Q: What is the target?

A: It is a Vibrio protein containing a phage tail assembly chaperone-like domain, and its sequence here may cover just one domain.

Q: The target sequence is: MMKMQEPVVLSVTHNDVTFFNVPLGGKLVTPHGDTITIDIPLNVIQTAYESQEWELIRIRRDKLISSTDKEYLRHHRELRNGKVPDDEDNPTTLSSGQLSDLDTYIQALADIPQVYTNPDNVVWPERPTQ

The starting design, a 92-residue minibinder, is: GRIHIRLRVLGVEFEPDGDKVKARLRLRVRVRDDDDPEPRVFERDVSVRVLESQKDSFENSIKVAIFVYLRDENGNFLPSSVIDFSGPKYLQ

This is the structural model for those sequences.
């Protein structure tokens, strides 16, 4: 089996040079077992790693939020098409409880950057069942 | 003996890779062993992933360095290497 991919920082800028595919630990290991320390300070690499991981988290968060758009659009369409009042006798497809669950889910997603300080510790909320 | 590696980027192609962009580099690799008067020269393709937000920096930077793991013509791993080149727009 090919060597497993090590955690890498996709891009690090240091002293006006942009480095790509940077090993997170700041070291390269030769096939002969020798270790070479790369000429980028470890704290610069770690800072770039955290920035990268937060960008990936924001991308995923935004996609998850957007994936709920169809549910809200359907609900509003049903109200426009005569499900007014939205009650036991004339319900929309989503109940008020299900809408509340979606609202809670979206808020939990939106709050991720405020709740977590370490991107590696993020626990993603589960999407409510329908 | 000691192994000396020089890399030259011959070309770069980009393709989407989910939330990232895959840059496929065609490299000319020159390997010289202190114990061997003849350098070995060969070509390899390597892929590096970058964020979409990083593509312009990769393409337009005057200085770009890339850490890669390469195999020689016999399939043996070479020491990890850094490529230092002007961005793709300065390739011939």
């Amino acid at each position: 089996m090919m060597k497993m991919q090590e955690p890498v920082v996709l891009s690090v800028t240091h002293n006006d040079v942009t480095f790509f595919n940077v090993p997170l630990g700041g070291k390269l290991v030769t096939p002969h077992g020798d270790t070479i320390t790369i000429d980028i300070p470890l704290n610069v690499i770690q800072t770039a790693y955290e920035s990268q991981e937060w960008e990936l988290i924001r991308i995923r968060r935004d996609k998850l939020i957007s994936s709920t758009d169809k549910e809200y659009l359907r609900h509003h369409r049903e109200l426009r098409n005569g499900k007014v009042p939205d009650d036991e006798d004339n319900p929309t497809t989503l109940s008020s409880g299900q809408l509340s669950d979606l609202d809670t889910y979206i808020q939990a997603l939106a709050d991720i950057p405020q709740v977590y300080t370490n991107p590696d510790n993020v626990v993603w909320p589960e999407r409510p069942t329908q | 003996g000691r192994i000396h590696i020089r890399l030259r980027v011959l070309g770069v192609e980009f393709e989407p890779d989910g939330d990232k962009v895959k840059a496929r580099l065609r490299l000319r690799v020159r390997v010289r062993d202190d114990d061997d008067p003849e350098p070995r020269v060969f070509e390899r393709d390597v892929s590096v992933r970058v964020l979409e937000s990083q593509k312009d920096s990769f393409e337009n930077s005057i200085k770009v360095a890339i850490f890669v793991y390469l195999r020689d013509e016999n399939g043996n791993f070479l020491p990890s290497s850094v490529i230092d080149f002007s961005g793709p727009k300065y390739l011939q």

Where does it sit on the target?

A: The binder's fourth strand pairs with the target strand running from Val17 to Phe20. Other parts of the binder reach target Leu10, a loop at Pro31 and a helix bearing Glu55, Leu56, Ile59 and Lys63. These structures and all the binding effects, however plausible, are computed rather than measured. Each round mutates the template, meaning the best binder so far.

Q: Is the phenylalanine 77 to isoleucine variant predicted to bind more strongly?

A: No, it appears to bind more weakly. Binder Phe77 lies in a loop against target Pro31, and aromatic rings often stack well on proline. The variant cannot be placed with confidence, so what isoleucine does there is unclear.

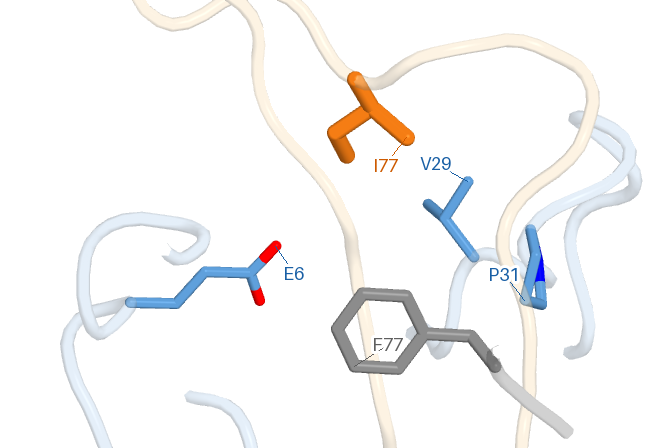
Phenylalanine 77 to isoleucine is laid onto the template's pose, with the old side chain gray, the new one orange and target Glu6, Val29 and Pro31 blue. In every panel, a dashed line is a polar contact in that particular model; the text counts only contacts that most of the models share.

Q: How does valine 48 to isoleucine, with leucine 51 to arginine, look for binding?

A: Poor; predicted binding deteriorates. Binder Val48, on the third strand, only grazes target Phe20 and Asn21, while the loop residue Leu51 rests on target Leu10, Glu55 and Leu56. A charge may be unwelcome between those leucines, but no reliable pose emerges and either mutation could be responsible.

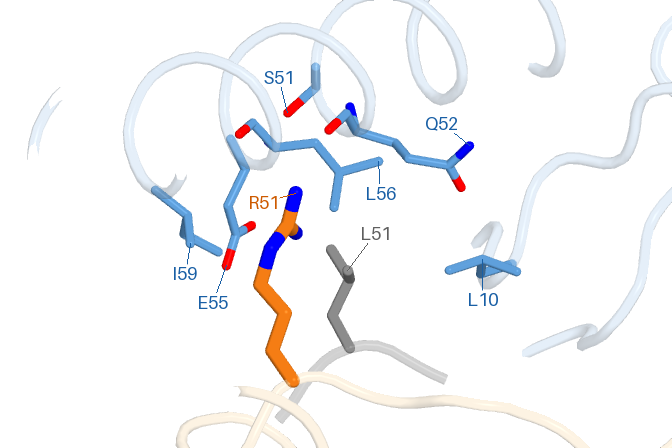
Leucine 51 to arginine is overlaid on the template's pose near target Leu10, Glu55, Leu56 and Ile59.

Q: What does alanine 65 to serine do to the binder's affinity?

A: Lowers it, in the prediction. Binder Ala65, on the fourth strand, makes backbone hydrogen bonds with target Thr18 and Phe20 and touches Phe19. The variant's placement is uncertain, but a hydroxyl may suit that aromatic neighbour less than a plain methyl group does.

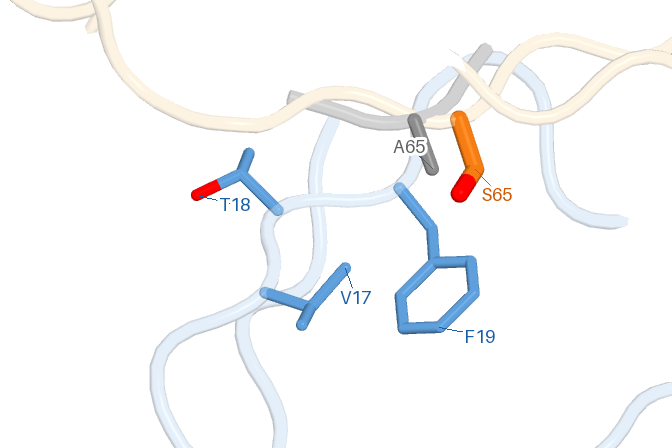
Alanine 65 to serine is shown with target Val17, Thr18 and Phe19.

Q: Is the aspartate 19 to glutamine variant expected to bind more strongly?

A: No, it appears weaker. From its loop, binder Asp19 touches target Ile59 and forms a salt bridge with target Lys63. Neutral glutamine cannot keep that charge pairing, which is a likely cause, though its own contacts are unresolved.

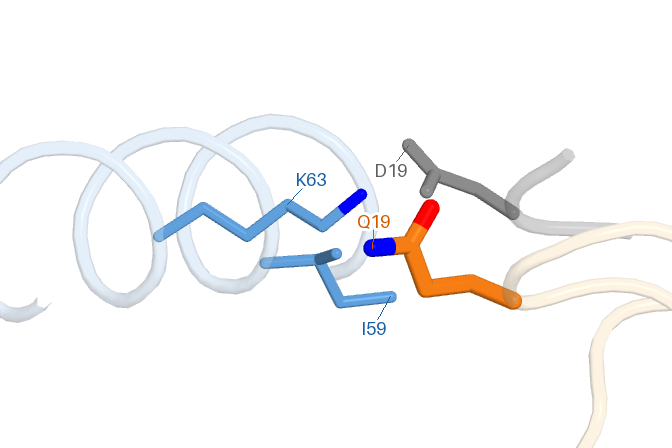
Aspartate 19 to glutamine is shown with target Ile59 and Lys63.

Q: How do lysine 20 to tryptophan and arginine 49 to alanine look together?

A: Poor; modelled binding falls off. Binder Lys20, on the second strand, lies against target Leu10 and Leu56, and Arg49, on the third, just brushes that Leu10. Tryptophan may be too bulky here, but the variant has no dependable pose, and the two effects cannot be separated.

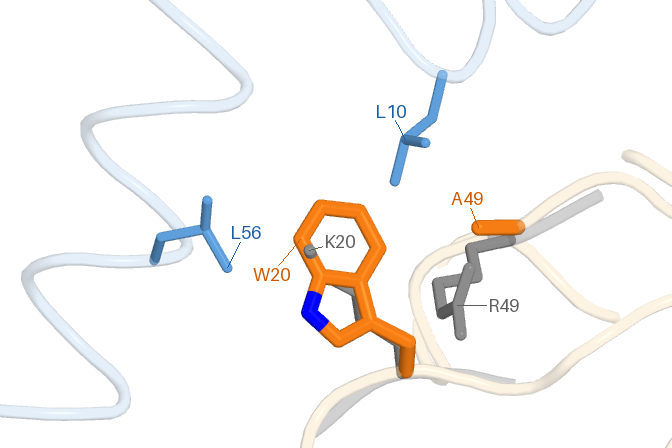
Lysine 20 to tryptophan and arginine 49 to alanine appear beside target Leu10 and Leu56.

Q: What does phenylalanine 67 to asparagine do to affinity?

A: It lowers the predicted affinity. Binder Phe67, on the fourth strand, nestles among target Phe19, Asn21, Val22, Pro23, Leu28, Ile38 and Ile40. Small, polar asparagine probably cannot fill this mostly hydrophobic pocket, although the model does not settle on a placement.

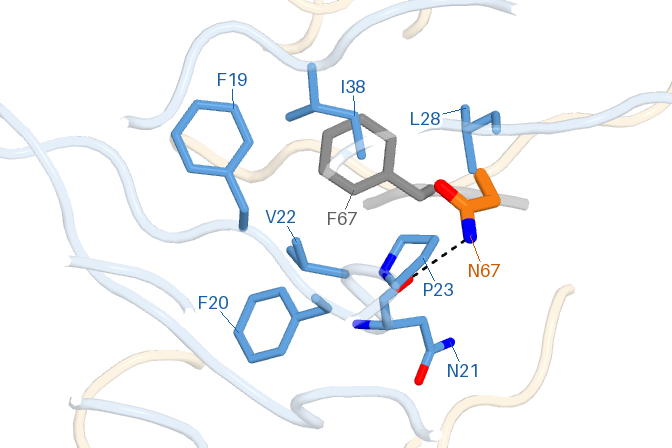
Phenylalanine 67 to asparagine is shown among target Phe19, Val22, Pro23, Leu28 and Ile38.

Q: Is serine 61 to asparagine predicted to strengthen binding?

A: No, it appears to weaken it. Binder Ser61 is a loop residue that scarcely reaches target Thr18. With so light a contact before and no trustworthy pose after, the contacts do not explain the loss.

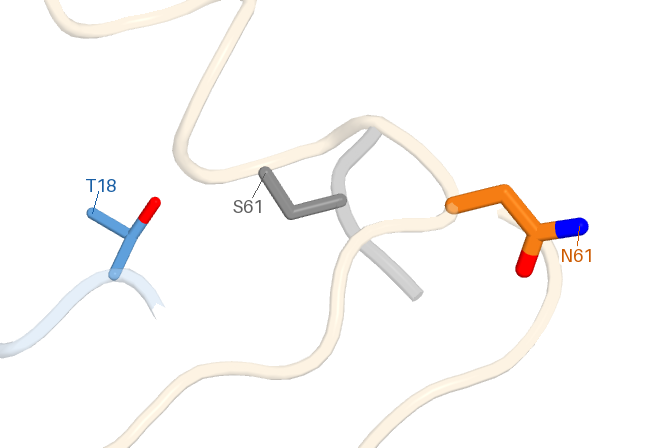
Serine 61 to asparagine is shown beside target Thr18.

Q: How does valine 48 to leucine, with isoleucine 66 to lysine, look?

A: Poor; computed binding deteriorates, and the starting design remains the template. Binder Ile66, on the fourth strand, presses on target Phe20, with Val48 at the fringe of that residue. Lysine may bring charge into a nonpolar cluster, but the new arrangement is uncertain and neither mutation is isolated.

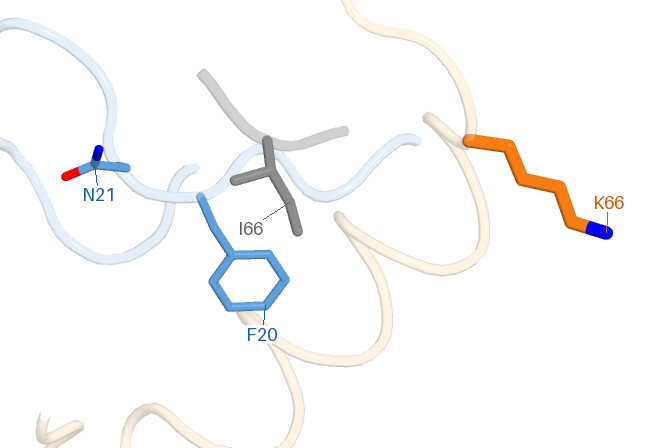
Isoleucine 66 to lysine is laid onto the template's pose beside target Phe20 and Asn21.

Q: What does valine 68 to serine do to affinity?

A: Raises it, as modelled, and this variant becomes the template. Neither residue makes a lasting target contact from this loop position. Elsewhere, binder Val48 now rests on target Phe20 and binder Ser61 hydrogen bonds to target Thr18, while binder Phe67 loses target Pro23. The benefit seems indirect, perhaps from the loop letting the adjoining strand settle differently.

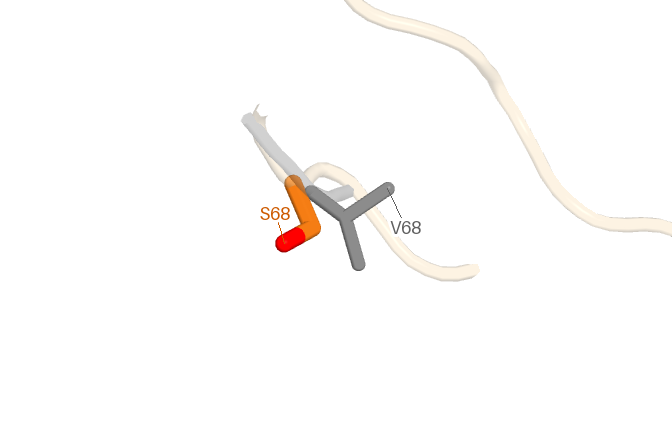
Valine 68 to serine is shown with no target residue close enough to draw.

Q: Are phenylalanine 58 to arginine and serine 61 to threonine together predicted to give stronger binding?

A: No, binding appears far weaker. Binder Phe58 reaches from the helix onto target Phe20, and binder Ser61 has its hydrogen bond to target Thr18. Replacing an aromatic partner with a charge could be costly, as could crowding that bond with a methyl group. No convincing pose is available to distinguish them.

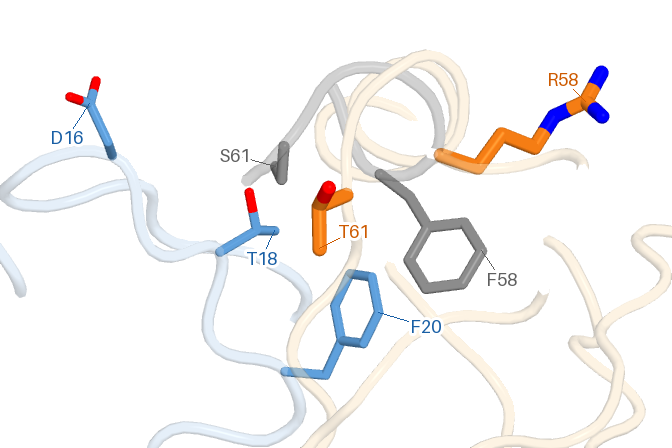
Phenylalanine 58 to arginine and serine 61 to threonine are overlaid on the template's pose near target Asp16, Thr18 and Phe20.

Q: How does leucine 78 to glycine look for binding?

A: Poor; predicted binding declines. Binder Leu78 only skims target Pro31, yet with glycine the position has no persistent contact and the binder shifts on the target. Glycine's flexibility may loosen a loop that leucine helps to shape.

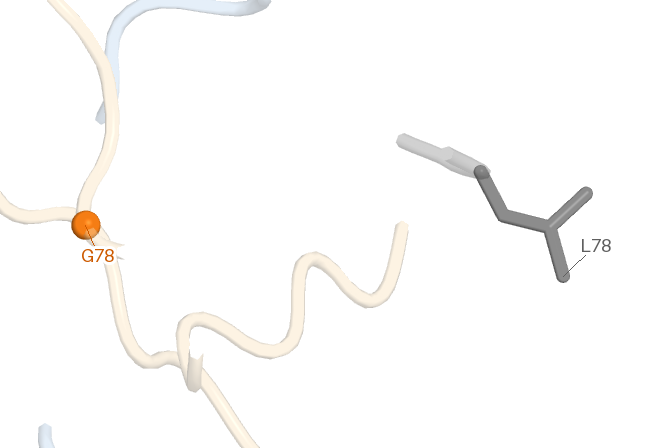
Leucine 78 to glycine is shown with the old binder laid onto the new pose and no target residue near enough to draw.

Q: What do lysine 20 to leucine and phenylalanine 77 to isoleucine do to affinity?

A: They raise the predicted affinity, and both join Ser68 in the template. Binder Leu20 keeps the contact with target Leu10 but gives up Leu56, and binder Ile77 still meets target Pro31. Binder Leu51 loses its contact with target Leu10. A nonpolar leucine plausibly suits that Leu10 better than lysine does. Ile77 alone fares worse in the starting design, but the template has changed since, so neither mutation can take sole credit.

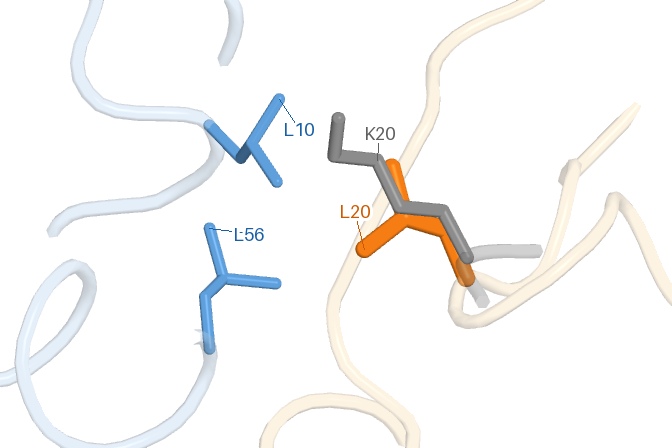
Lysine 20 to leucine is shown with target Leu10 and Leu56.

Q: Is valine 48 to isoleucine, by itself, predicted to strengthen binding?

A: No, binding appears weaker. Both side chains lie against target Phe20. Binder Leu51 regains target Leu10, while target Leu28 gains binder Ser81 and loses binder Phe67. The extra bulk may nudge the interface enough to unsettle Phe67 in its pocket.

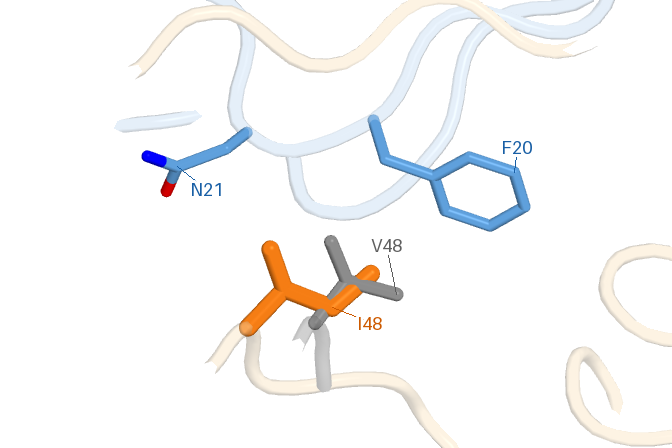
Valine 48 to isoleucine is shown with target Phe20 and Asn21.

Q: How does alanine 65 to serine look on the current template?

A: Poor again; modelled binding deteriorates. Serine keeps the backbone hydrogen bonds to target Thr18 and Phe20 and the contact with Phe19, so no lost contact explains it. The cost may lie in stripping water from a hydroxyl to put it beside an aromatic ring.

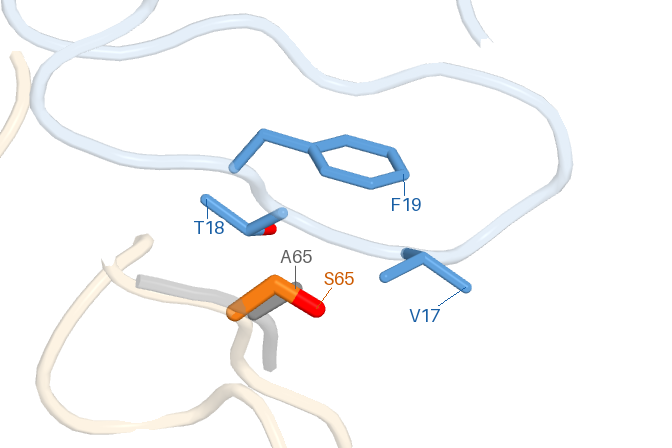
Alanine 65 to serine appears alongside target Val17, Thr18 and Phe19.

Q: What does isoleucine 66 to tyrosine do to affinity?

A: Lowers it sharply, by prediction. Binder Ile66 rests on target Phe20, whereas tyrosine finds no stable contact and the binder moves. Binder Phe67 loses its backbone hydrogen bond with target Phe20, and binder Gln54 and Lys63 come away from target Ser11 and Val17, respectively. Given the earlier lysine variant too, this position seems to need a compact, nonpolar side chain.

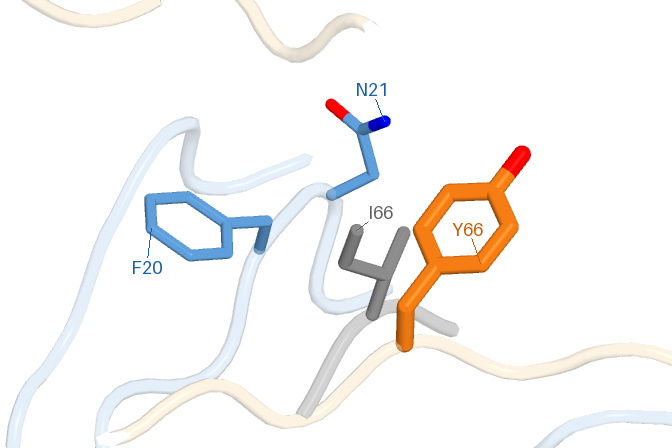
Isoleucine 66 to tyrosine is shown with target Phe20 and Asn21.

Q: Is the leucine 51 to phenylalanine variant predicted to bind more strongly?

A: No, it appears to bind more weakly. Binder Leu51 touches target Gln52, Glu55 and Leu56, and the ring adds Leu10 and Ile59. Binder Gln54 trades packing for a hydrogen bond at target Ser11, binder Phe67 gains a backbone hydrogen bond to target Asn21, and binder Ser81 meets target Leu28. However, binder Ser53 and Ser61 lose their hydrogen bonds to target Glu55 and Thr18. Accommodating the ring may cost more than the new contacts return.

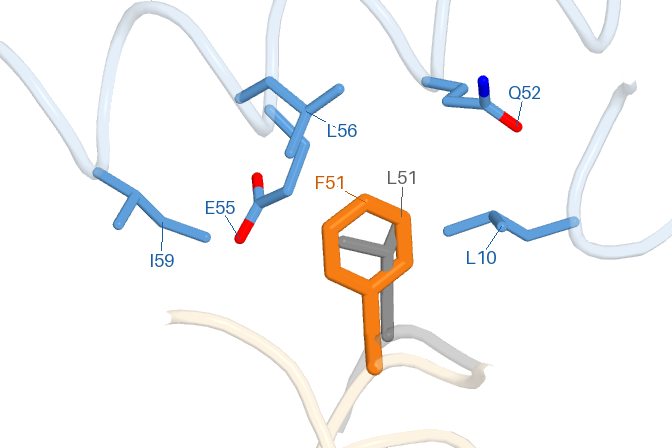
Leucine 51 to phenylalanine is shown among target Leu10, Gln52, Glu55, Leu56 and Ile59.

Q: How does valine 50 to methionine look for binding?

A: Promising: predicted binding improves, and the template takes the mutation. From the binder's third strand, Met50 lies against target Phe20 just as valine does, and binder Leu51 recovers target Leu10. The longer, flexible side chain may fit around the ring more closely.

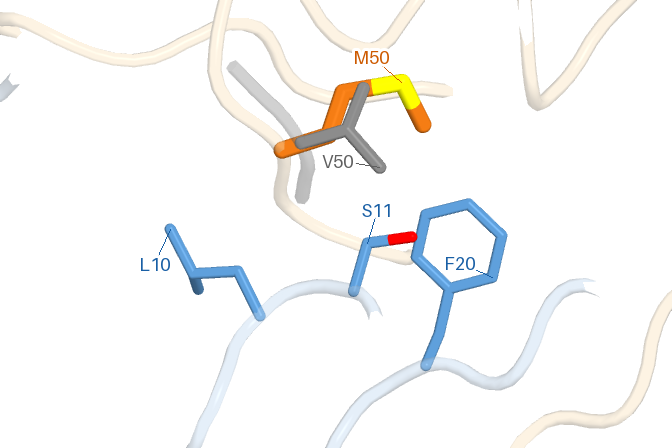
Valine 50 to methionine is shown with target Leu10, Ser11 and Phe20.

Q: Which design ranks best overall?

A: The one combining lysine 20 to leucine, valine 50 to methionine, valine 68 to serine and phenylalanine 77 to isoleucine. Its predicted binding is far better than the starting design's, and its interface is modelled with confidence.

Its sequence is: GRIHIRLRVLGVEFEPDGDLVKARLRLRVRVRDDDDPEPRVFERDVSVRMLESQKDSFENSIKVAIFSYLRDENGNILPSSVIDFSGPKYLQ

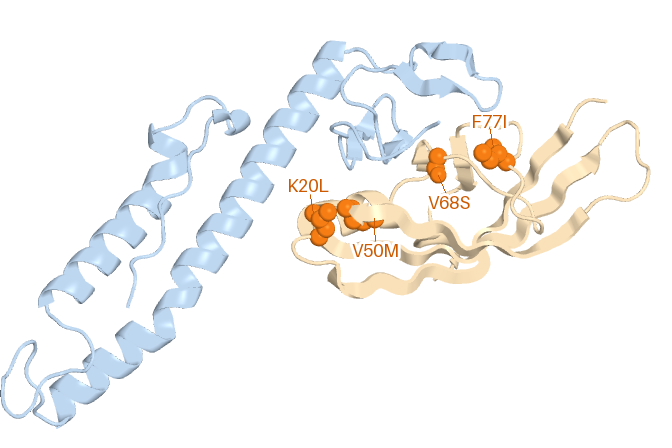
The whole final complex shows the target in pale blue and the binder in pale orange, with side chains that differ from the start as orange spheres.

Q: What does this target want from a binder?

A: The predictions favor a strand that pairs with target Thr18 and Phe20 through the backbone of binder Lys63, Ala65 and Phe67, with a small nonpolar residue at 65 and a large hydrophobic one at 67. Around target Phe20 they favor a closely fitted nonpolar cluster of binder Val48, Met50, Phe58, Val64 and Ile66.

Binder Leu20 and Leu51 cover target Leu10, while binder Asp19, Ser53 and Ser61 supply polar partners for target Lys63, Glu55 and Thr18, respectively. Binder Tyr69 and Ile77 meet target Pro31, and the tyrosine also hydrogen bonds to the backbone of target Val29 and Thr30. In the binder's loops, serine is preferred to valine at 68 and leucine to glycine at 78, despite little direct contact.

The predictions disfavor removing the binder's charge at 19, adding polarity at 65 or 67, and variants that bring charge beside target Phe20. Extra bulk at binder positions 48, 51 and 66 also fares worse, even where it adds contacts.